The target is an anti-sigma factor antagonist from an unclassified member of the Spirochaetota, and the sequence used here may be just one domain of it. The binding site is a largely polar stretch of loops and strands flanked by helices, and the binder is a nanobody of 124 residues. Nothing here was measured: the structures are predictions, and each effect on binding was judged by computation from them.

Target sequence: MEKITIQKAKNLIEIHINGNLNIHSIDLLENKFRDVLSESGLTNTIIVNCEKLDSIDSSGLGMLISLSKQTEKKEIDFYLYGLSRKISALFDISNLDKYFKIISEEEYRSLKE

Starting nanobody: EVQLVESGGGLVQPGGSLRLSCAASGRTFDVSRVGWYRQAPGKGRELVAGIKVRRGKIGYADSVKGRFTISRDNAKNTLYLQMNSLRPEDTAVYYCAFRPRLLVNTPVSELTYWGQGTLVTVSS

In silico complex, binder last:
Amino acid sequence: MEKITIQKAKNLIEIHINGNLNIHSIDLLENKFRDVLSESGLTNTIIVNCEKLDSIDSSGLGMLISLSKQTEKKEIDFYLYGLSRKISALFDISNLDKYFKIISEEEYRSLKE
Amino acid sequence: EVQLVESGGGLVQPGGSLRLSCAASGRTFDVSRVGWYRQAPGKGRELVAGIKVRRGKIGYADSVKGRFTISRDNAKNTLYLQMNSLRPEDTAVYYCAFRPRLLVNTPVSELTYWGQGTLVTVSS
């Protein structure tokens, strides 16, 4: 399974993070993201799908924050989806649940239709 | 409250032109994206043209490139869609949409202001 996979639609791009997001994988994510952000002006939504994200460290958190800031500059909405209970608890302790728009399954399905 | 009112729809022959307008009124807010969507009978709503306001970046669906032009008049708070070389497949209800900056605490379904729509029919 690739660590980072991309699914593109007309105005939405979904990025799957599989496995671990740490110092060894943040460069791959950043490179994939840079390619996505060079797209035409119809892309308005990026969903980072974390359903298969097993672990994240401070480097991974910093990368997500950096990507969120880049999407804001490009006027692209940045959503997180599918955080495990363990990772959600980490976000709560770090107050990152107040920084990122974390979407529900219902919201995720609505955006994909 | 913010209200969006579309106008300029109607019946037109293939090859014809129409200019849609969308006037925004109500309280002021920071707009991040503006755009035109359309919904043909039996199909989902699709983004046709959009402007990312801060950067001024404009994008078009492939099906309308070269035929449609989106523009914005900031002084009048009005969004336009110039539609040229219209085809029967352009027949749809056209909606304008204004999207403010993302608000973390706001449900996704409430993040976009929509107009009521204006019907465009392209038929001989």
């Amino acid at each position: 399974m690739e660590k980072i996979t991309i699914q593109k639609a007309k105005n939405l791009i979904e990025i799957h993070i599989n496995g671990n997001l740490n110092i060894h994988s943040i460069d791959l994510l950043e490179n994939k993201f840079r390619d996505v952000l060079s797209e035409s002006g119809l892309t308005n939504t990026i969903i980072v799908n974390c359903e298969k994200l097993d672990s994240i460290d401070s480097s991974g958190l910093g990368m997500l924050i950096s990507l969120s800031k880049q999407t804001e500059k490009k006027e692209i909405d940045f959503y997180l989806y599918g955080l495990s209970r363990k990772i959600s608890a980490l976000f709560d302790i770090s107050n990152l649940d107040k920084y990122f728009k974390i979407i529900s399954e219902e919201e995720y399905r609505s955006l994909k239709e | 409250e913010v209200q969006l009112v579309e106008s300029g729809g109607g019946l037109v022959q293939p090859g014809g032109s129409l200019r849609l307008s969308c006037a925004a009124s109500g309280r002021t807010f920071d707009v991040s994206r503006v755009g035109w969507y359309r919904q043909a009978p039996g199909k989902g709503r699709e983004l046709v043209a959009g402007i990312k306001v801060r950067r001024g970046k404009i994008g078009y669906a492939d099906s309308v490139k070269g035929r449609f032009t989106i523009s914005r008049d900031n002084a009048k708070n009005t969004l336009y869609l110039q539609m040229n070389s219209l085809r029967p497949e352009d027949t749809a209800v056209y909606y304008c949409a204004f999207r403010p900056r993302l608000l973390v605490n706001t449900p996704v379904s409430e993040l976009t202001y929509w107009g009521q729509g204006t019907l465009v029919t392209v038929s001989s």

Residues are numbered sequentially along each chain, with no antibody numbering scheme. In the starting model, the nanobody's CDR1 and CDR2 gathered around the target's Asn44 and Glu75, while CDR3 lay across the target's Asp77, Tyr79 and Lys101 and reached the helix carrying Glu107. A script chose the changes, always in the nanobody, and each round was built on and compared with the current lead.

The first round tried Ser32→Thr/Arg33→Lys/Gly50→Lys/Leu103→Val, and the variant ranked far lower, with no reliable binding pose. Arg33 in CDR1 had hydrogen-bonded to the backbone of the target's Asn44 and Glu75 and formed a salt bridge with its Asp77. The other positions only grazed the target. Lysine keeps arginine's charge but offers fewer hydrogen bonds, and a lysine at 50 may not have fitted beside the target's Leu42, though no single change could be blamed. The starting design stayed in front.

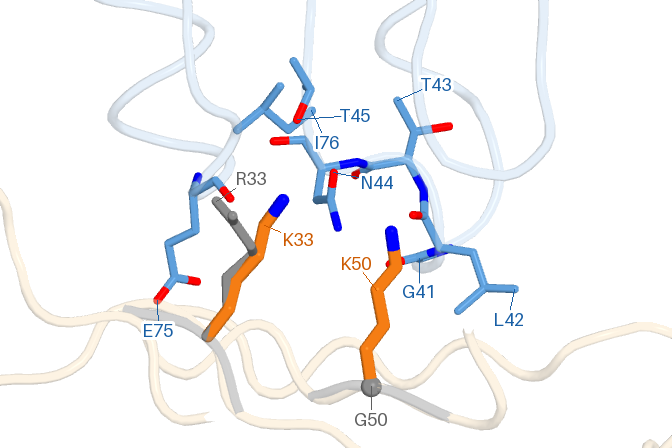
Arg33→Lys and Gly50→Lys laid onto the earlier pose near the target's Leu42, Asn44 and Glu75, with old side chains gray, new ones orange and target residues blue. Only one of the repeated predictions is pictured each time, with dashes for its possible hydrogen bonds; the text follows the consensus of the predictions, so the two can differ.

With Arg55→Thr/Lys57→Glu, both in CDR2, predicted affinity rose. Arg55 had held the target's Glu75 through its backbone alone; threonine kept that bond and added one from its hydroxyl. Lys57 had bonded to the backbone of the target's Glu39 and rested on Gly41, whereas glutamate bonded to the Gly41 backbone. The nanobody's Arg101 lost a salt bridge to the target's Glu72. The firmer hold on Glu75 may have helped, as might less positive charge near the target's Lys73 and Lys74. Both changes were carried forward.

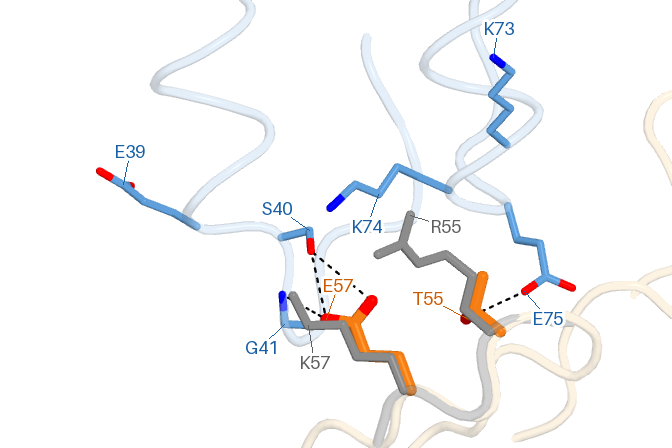
Arg55→Thr and Lys57→Glu beside the target's Glu39, Gly41 and Glu75.

Val104→Leu/Thr106→Val, in CDR3, left predicted affinity about the same. Leucine lay against the target's Lys98, Tyr99 and Lys101, where valine had touched Phe100. Both positions kept their backbone hydrogen bonds to Lys101, which need no particular side chain and may explain the tolerance. The current lead was retained.

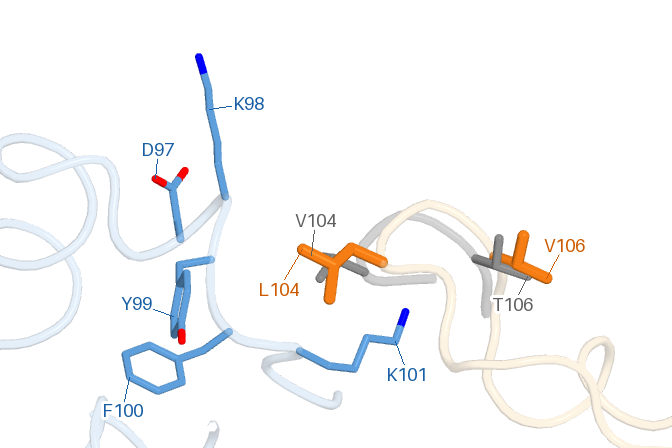
Val104→Leu and Thr106→Val along the target's Lys98 to Lys101.

Next came Lys52→Asn on its own. Predicted affinity fell sharply, and the model could no longer place the nanobody with confidence. This CDR2 lysine had leaned on the target's Glu75 while bonding to the backbone of Thr43, linking two loops. Asparagine is uncharged and probably too short to do both jobs, and it was not kept.

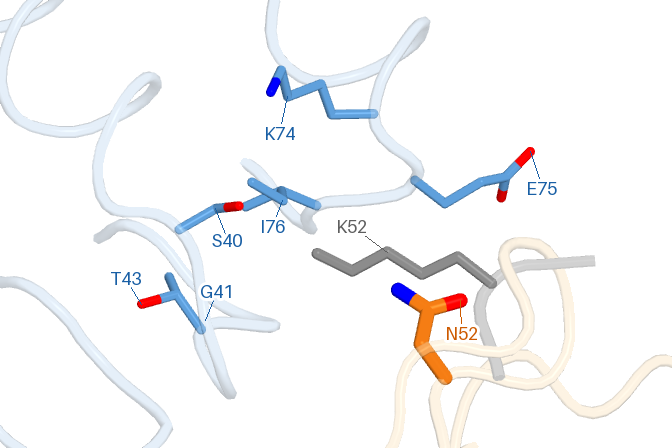
Lys52→Asn among the target's Thr43, Lys74 and Glu75.

Gly59→Ala/Arg99→Asp underperformed badly in silico, again without a dependable pose. Arg99 in CDR3 had made a salt bridge to the target's Asp77 and a hydrogen bond to its Tyr79, so aspartate would set one negative charge against another. That seems the likelier cause, but Gly59 in CDR2 skimmed the target's Gly41 and Leu42, and even a methyl group might crowd that spot. Both changes were dropped.

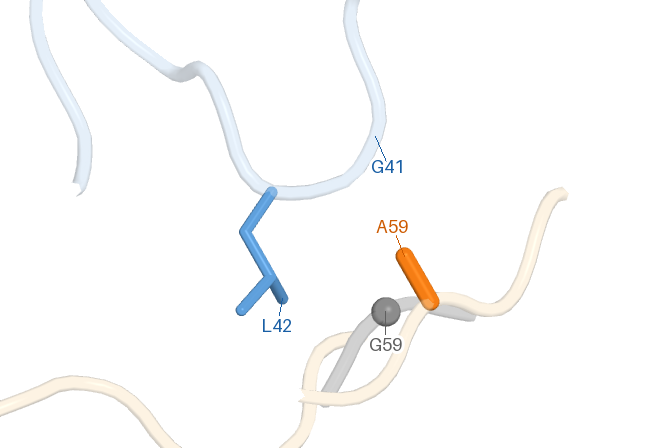
Gly59→Ala next to the target's Gly41 and Leu42.

The combination Gly59→Tyr/Arg99→Asn/Pro107→Glu/Val108→Arg also ranked far lower and gave no trustworthy complex. Besides removing the positive partner of the target's Asp77 and adding bulk at 59, it altered the far end of CDR3. There Pro107 had brushed the target's Lys101 and Glu107, and Val108 had nestled against its Tyr79, Glu107 and Leu111. A long, charged arginine may suit that partly hydrophobic patch poorly, but the effects could not be separated, and the current lead stood.

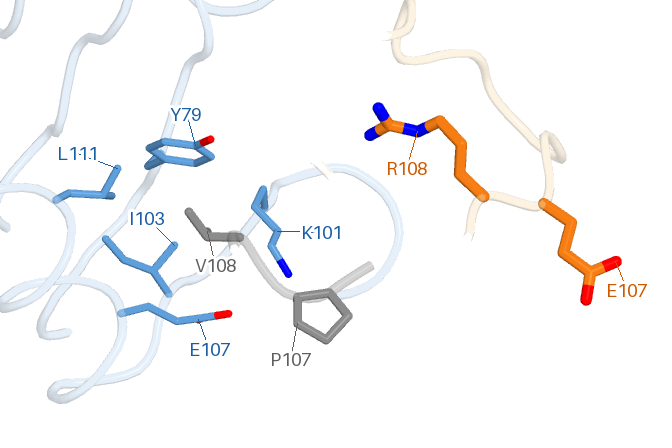
Pro107→Glu and Val108→Arg laid onto the earlier pose by the target's Tyr79, Lys101, Glu107 and Leu111.

After Thr55→Gly/Arg99→Leu, predicted affinity decreased steeply and the pose became uncertain. Glycine has no hydroxyl for the target's Glu75, and leucine cannot pair with its Asp77. The variant was discarded. Every replacement of Arg99 had fared this way, which suggests that the arginine mattered, although it was never changed alone.

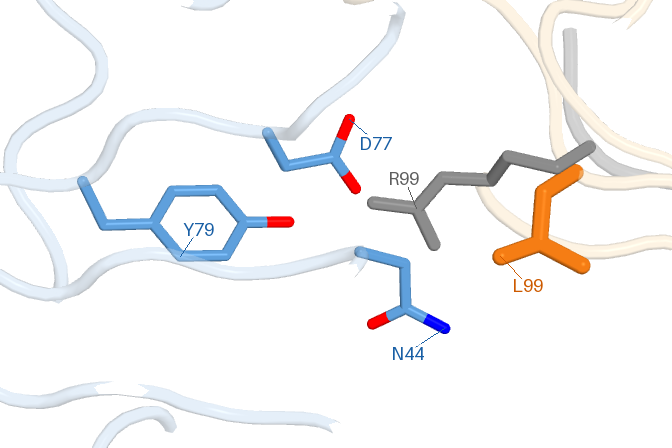
Arg99→Leu laid onto the earlier pose near the target's Asn44, Asp77 and Tyr79.

The single change Val104→Ala lowered predicted affinity. The backbone bond to the target's Lys101 survived, but the contact with its Phe100 vanished. Since leucine had been tolerated here alongside Thr106→Val, the position appeared to need enough hydrophobic bulk to reach the target. Valine stayed.

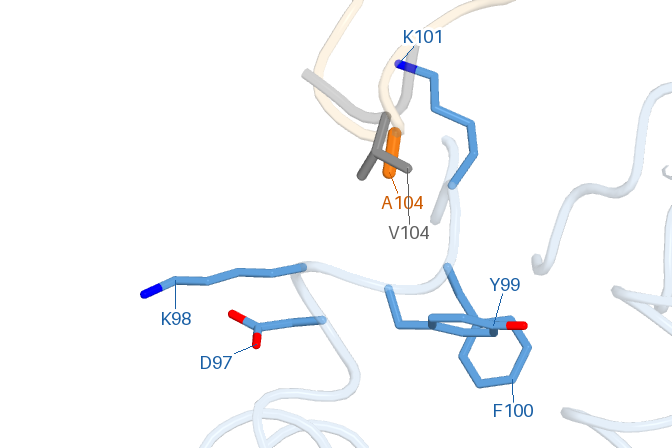
Val104→Ala facing the target's Phe100 and Lys101.

Arg33→Ser/Arg54→Phe underperformed in silico. Serine made no lasting contact, giving up arginine's interactions with the target's Asn44, Glu75 and Asp77. Phenylalanine in CDR2 still lay on Glu75 and bonded to it through the backbone, but could not supply Arg54's hydrogen bond to the backbone of the target's Glu72. The nanobody's Tyr37, Lys52 and Arg99 picked up contacts, while its Val108 loosened from the target's helix. The gains apparently did not cover the losses, and neither change was adopted.

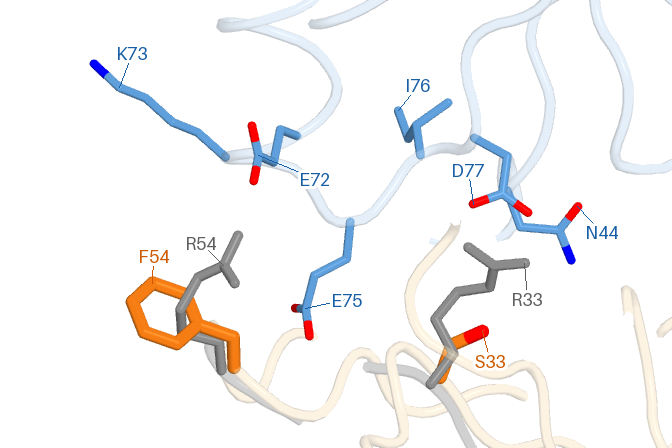
Arg33→Ser and Arg54→Phe around the target's Asn44, Glu72, Glu75 and Asp77.

Arg33→His, made alone, outperformed the current lead in silico. Histidine preserved the packing on the target's Asn44 and Glu75 and the bond to the Glu75 backbone, but not the salt bridge to Asp77. Elsewhere, the nanobody's Arg99, Lys52 and Tyr37 gained hydrogen bonds to the target's Asn44 backbone, Lys74 backbone and Asn11, respectively, while its Arg54 and Val108 shed some contacts. A compact ring may have filled the spot while leaving more room for Arg99, already a partner of Asp77. This variant became the current lead.

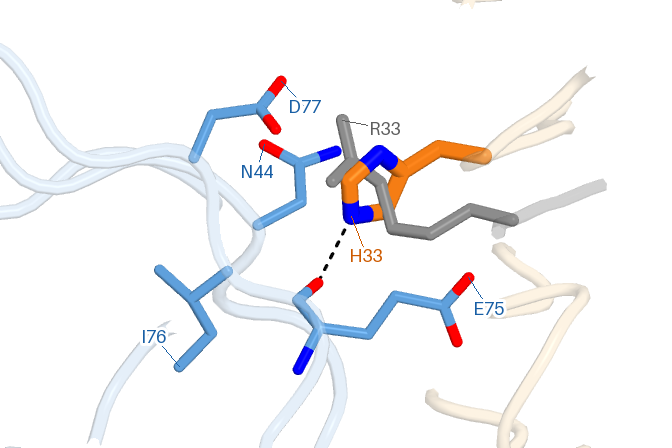
Arg33→His beside the target's Asn44, Glu75 and Asp77.

For Thr55→His/Glu57→Tyr, predicted affinity fell a long way. Histidine kept threonine's hydrogen bonds to the target's Glu75 and also packed against it. Tyrosine traded the bond to the target's Gly41 backbone for contact with Lys74, and the nanobody's Arg54 let go of the target's Glu72. Those lost bonds may have contributed, but the contacts did not fully explain so large a drop. Threonine and glutamate remained.

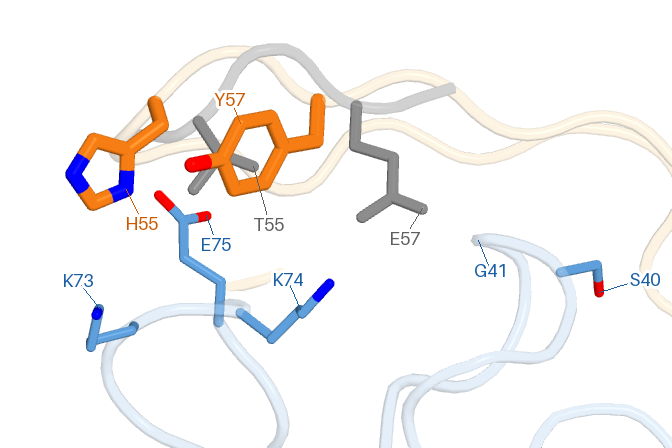
Thr55→His and Glu57→Tyr near the target's Gly41, Lys74 and Glu75.

Gly50→Pro, at the base of CDR2, ranked far lower. Proline pressed on the target's Leu42, which glycine had hardly reached, and the nanobody's Ser32, Arg54 and Arg101 made new contacts. However, its Arg99 lost the bond to the target's Asn44 backbone, its Leu102 left Asp77, and its Val104 lost the backbone bond to Lys101. Proline restricts the backbone and may have shifted the whole binding face, dislodging CDR3. Glycine was kept.

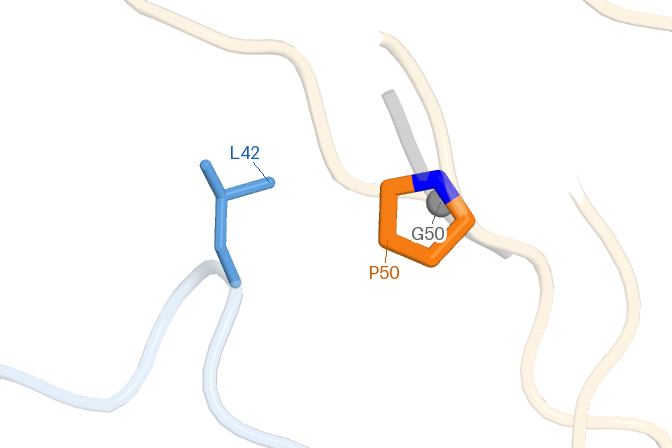
Gly50→Pro next to the target's Leu42.

With His33→Arg/Lys52→Gly/Thr55→Arg/Glu57→Lys, predicted affinity decreased greatly and no convincing pose emerged. Three of these changes restored original residues, so the variant was simply the starting design with glycine at 52. Because the starting design did dock, this pointed again to Lys52, which in the current lead bonded to the backbone of the target's Thr43 and Lys74 and lay on Glu75. Nothing was carried forward.

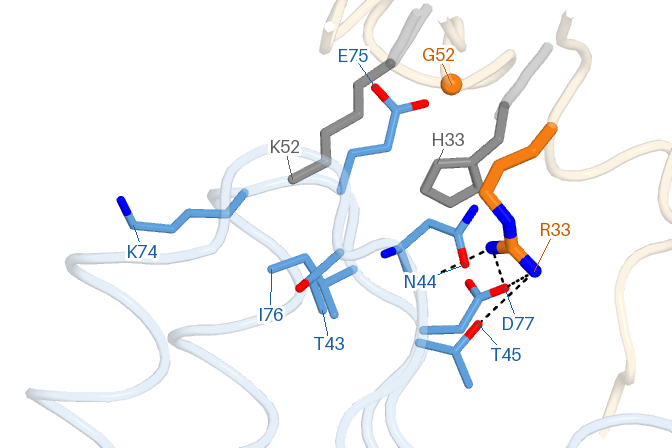
His33→Arg and Lys52→Gly among the target's Thr43, Asn44, Lys74, Glu75 and Asp77.

Thr55→Pro/Leu102→Ile/Val104→Thr/Leu111→Ile underperformed by a wide margin in silico, leaving the pose unresolved. Proline has neither the hydroxyl nor the backbone NH that threonine could offer the target's Glu75. In CDR3, Leu102 had covered the target's Asp77, Tyr79 and Lys101, Val104 had met its Lys98 and Tyr99, and the nanobody's Leu111 had touched the target's Glu107 and Leu111. Proline is a plausible culprit, though a more polar residue at 104 could also have hurt. The set was rejected.

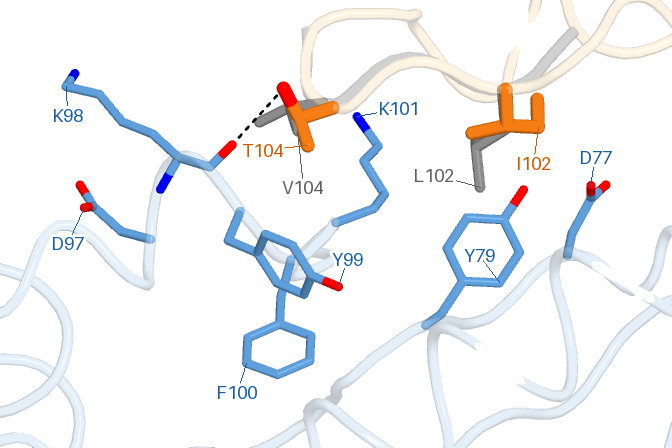
Leu102→Ile and Val104→Thr by the target's Asp77, Tyr79, Lys98, Tyr99 and Lys101.

Then came Phe29→Asp/Ser32→Thr/Pro100→Leu/Leu102→Val, and predicted affinity increased. Position 29 in CDR1 and position 100 in CDR3 had no stable target contact before or after, Thr32 only brushed the target's Glu75, and Val102 covered the same target residues as leucine. Other contacts shifted: the nanobody's Arg54 gained a hold on the target's Lys73 and Glu75, and its Arg99 settled against Asn44, while its Tyr37, Lys52 and Leu111 gave up interactions. The benefit may have come indirectly through loop shape, and no one change could be credited. All four entered the current lead.

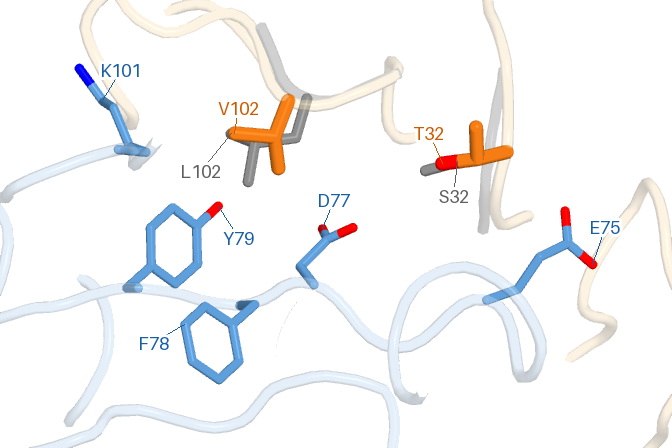
Leu102→Val and Ser32→Thr near the target's Glu75, Asp77, Tyr79 and Lys101.

When His33→Arg was tried by itself, the design ranked lower. Arginine recovered its salt bridge to the target's Asp77 and bonded to the Asn44 backbone, but histidine's bond to the Glu75 backbone was gone. The nanobody's Arg99 lost its hydrogen bonds to Asn44 and bonded to the target's Tyr79 instead. This mirrored the earlier swap and supported the idea that two arginines competed for the same region. Histidine stayed.

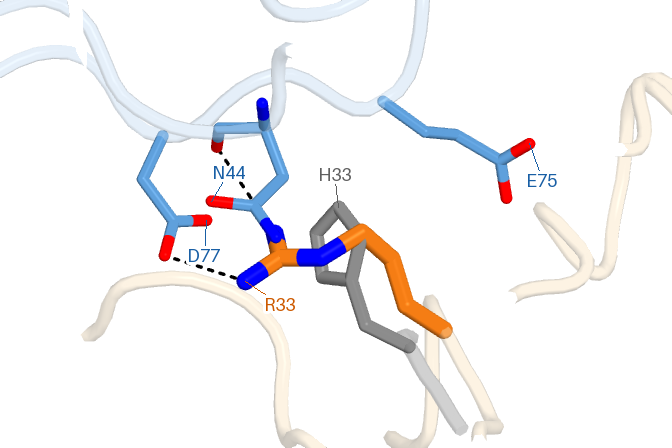
His33→Arg beside the target's Asn44, Glu75 and Asp77.

The best design overall carried Phe29→Asp/Ser32→Thr/Arg33→His/Arg55→Thr/Lys57→Glu/Pro100→Leu/Leu102→Val. It ranked far higher than the starting nanobody, and its interface was predicted with confidence.

Final nanobody: EVQLVESGGGLVQPGGSLRLSCAASGRTDDVTHVGWYRQAPGKGRELVAGIKVRTGEIGYADSVKGRFTISRDNAKNTLYLQMNSLRPEDTAVYYCAFRLRVLVNTPVSELTYWGQGTLVTVSS

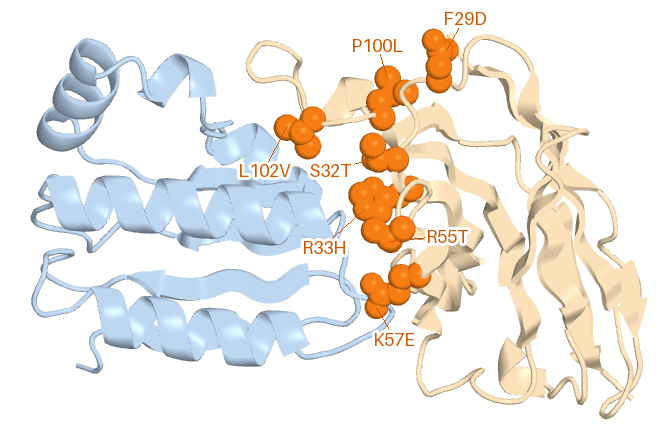
The whole final complex, with the target pale blue, the nanobody pale orange and the side chains that differ from the start as orange spheres.

For this target, the predictions favor a binder that surrounds its Glu75 and grips the neighboring loop from Gly41 to Asn44. On the nanobody, that means a long, positive lysine at 52, backbone hydrogen bonds from 53 to 55, and a compact histidine at 33. Arginine at 54 reached the backbone of the target's Glu72 and Lys73, and threonine at 55 worked well paired with glutamate at 57. The target's Asp77 appears best served by one arginine, at nanobody position 99.

Along CDR3, the models favor modest hydrophobic side chains at 102, 104 and 108 against the target's Tyr79, Lys98, Lys101 and Leu111, with backbone bonds from 104 and 106 to its Lys101. Framework residues Glu46 and Leu47, never varied, covered the target's Lys10, Asn11 and Leu42. The predictions argue against shortening Lys52, trimming 104 to alanine, or putting proline at 50 or arginine at 33. Less certainly, since those changes came in groups, they also discourage replacing Arg99, enlarging Gly59, or placing proline or glycine at 55.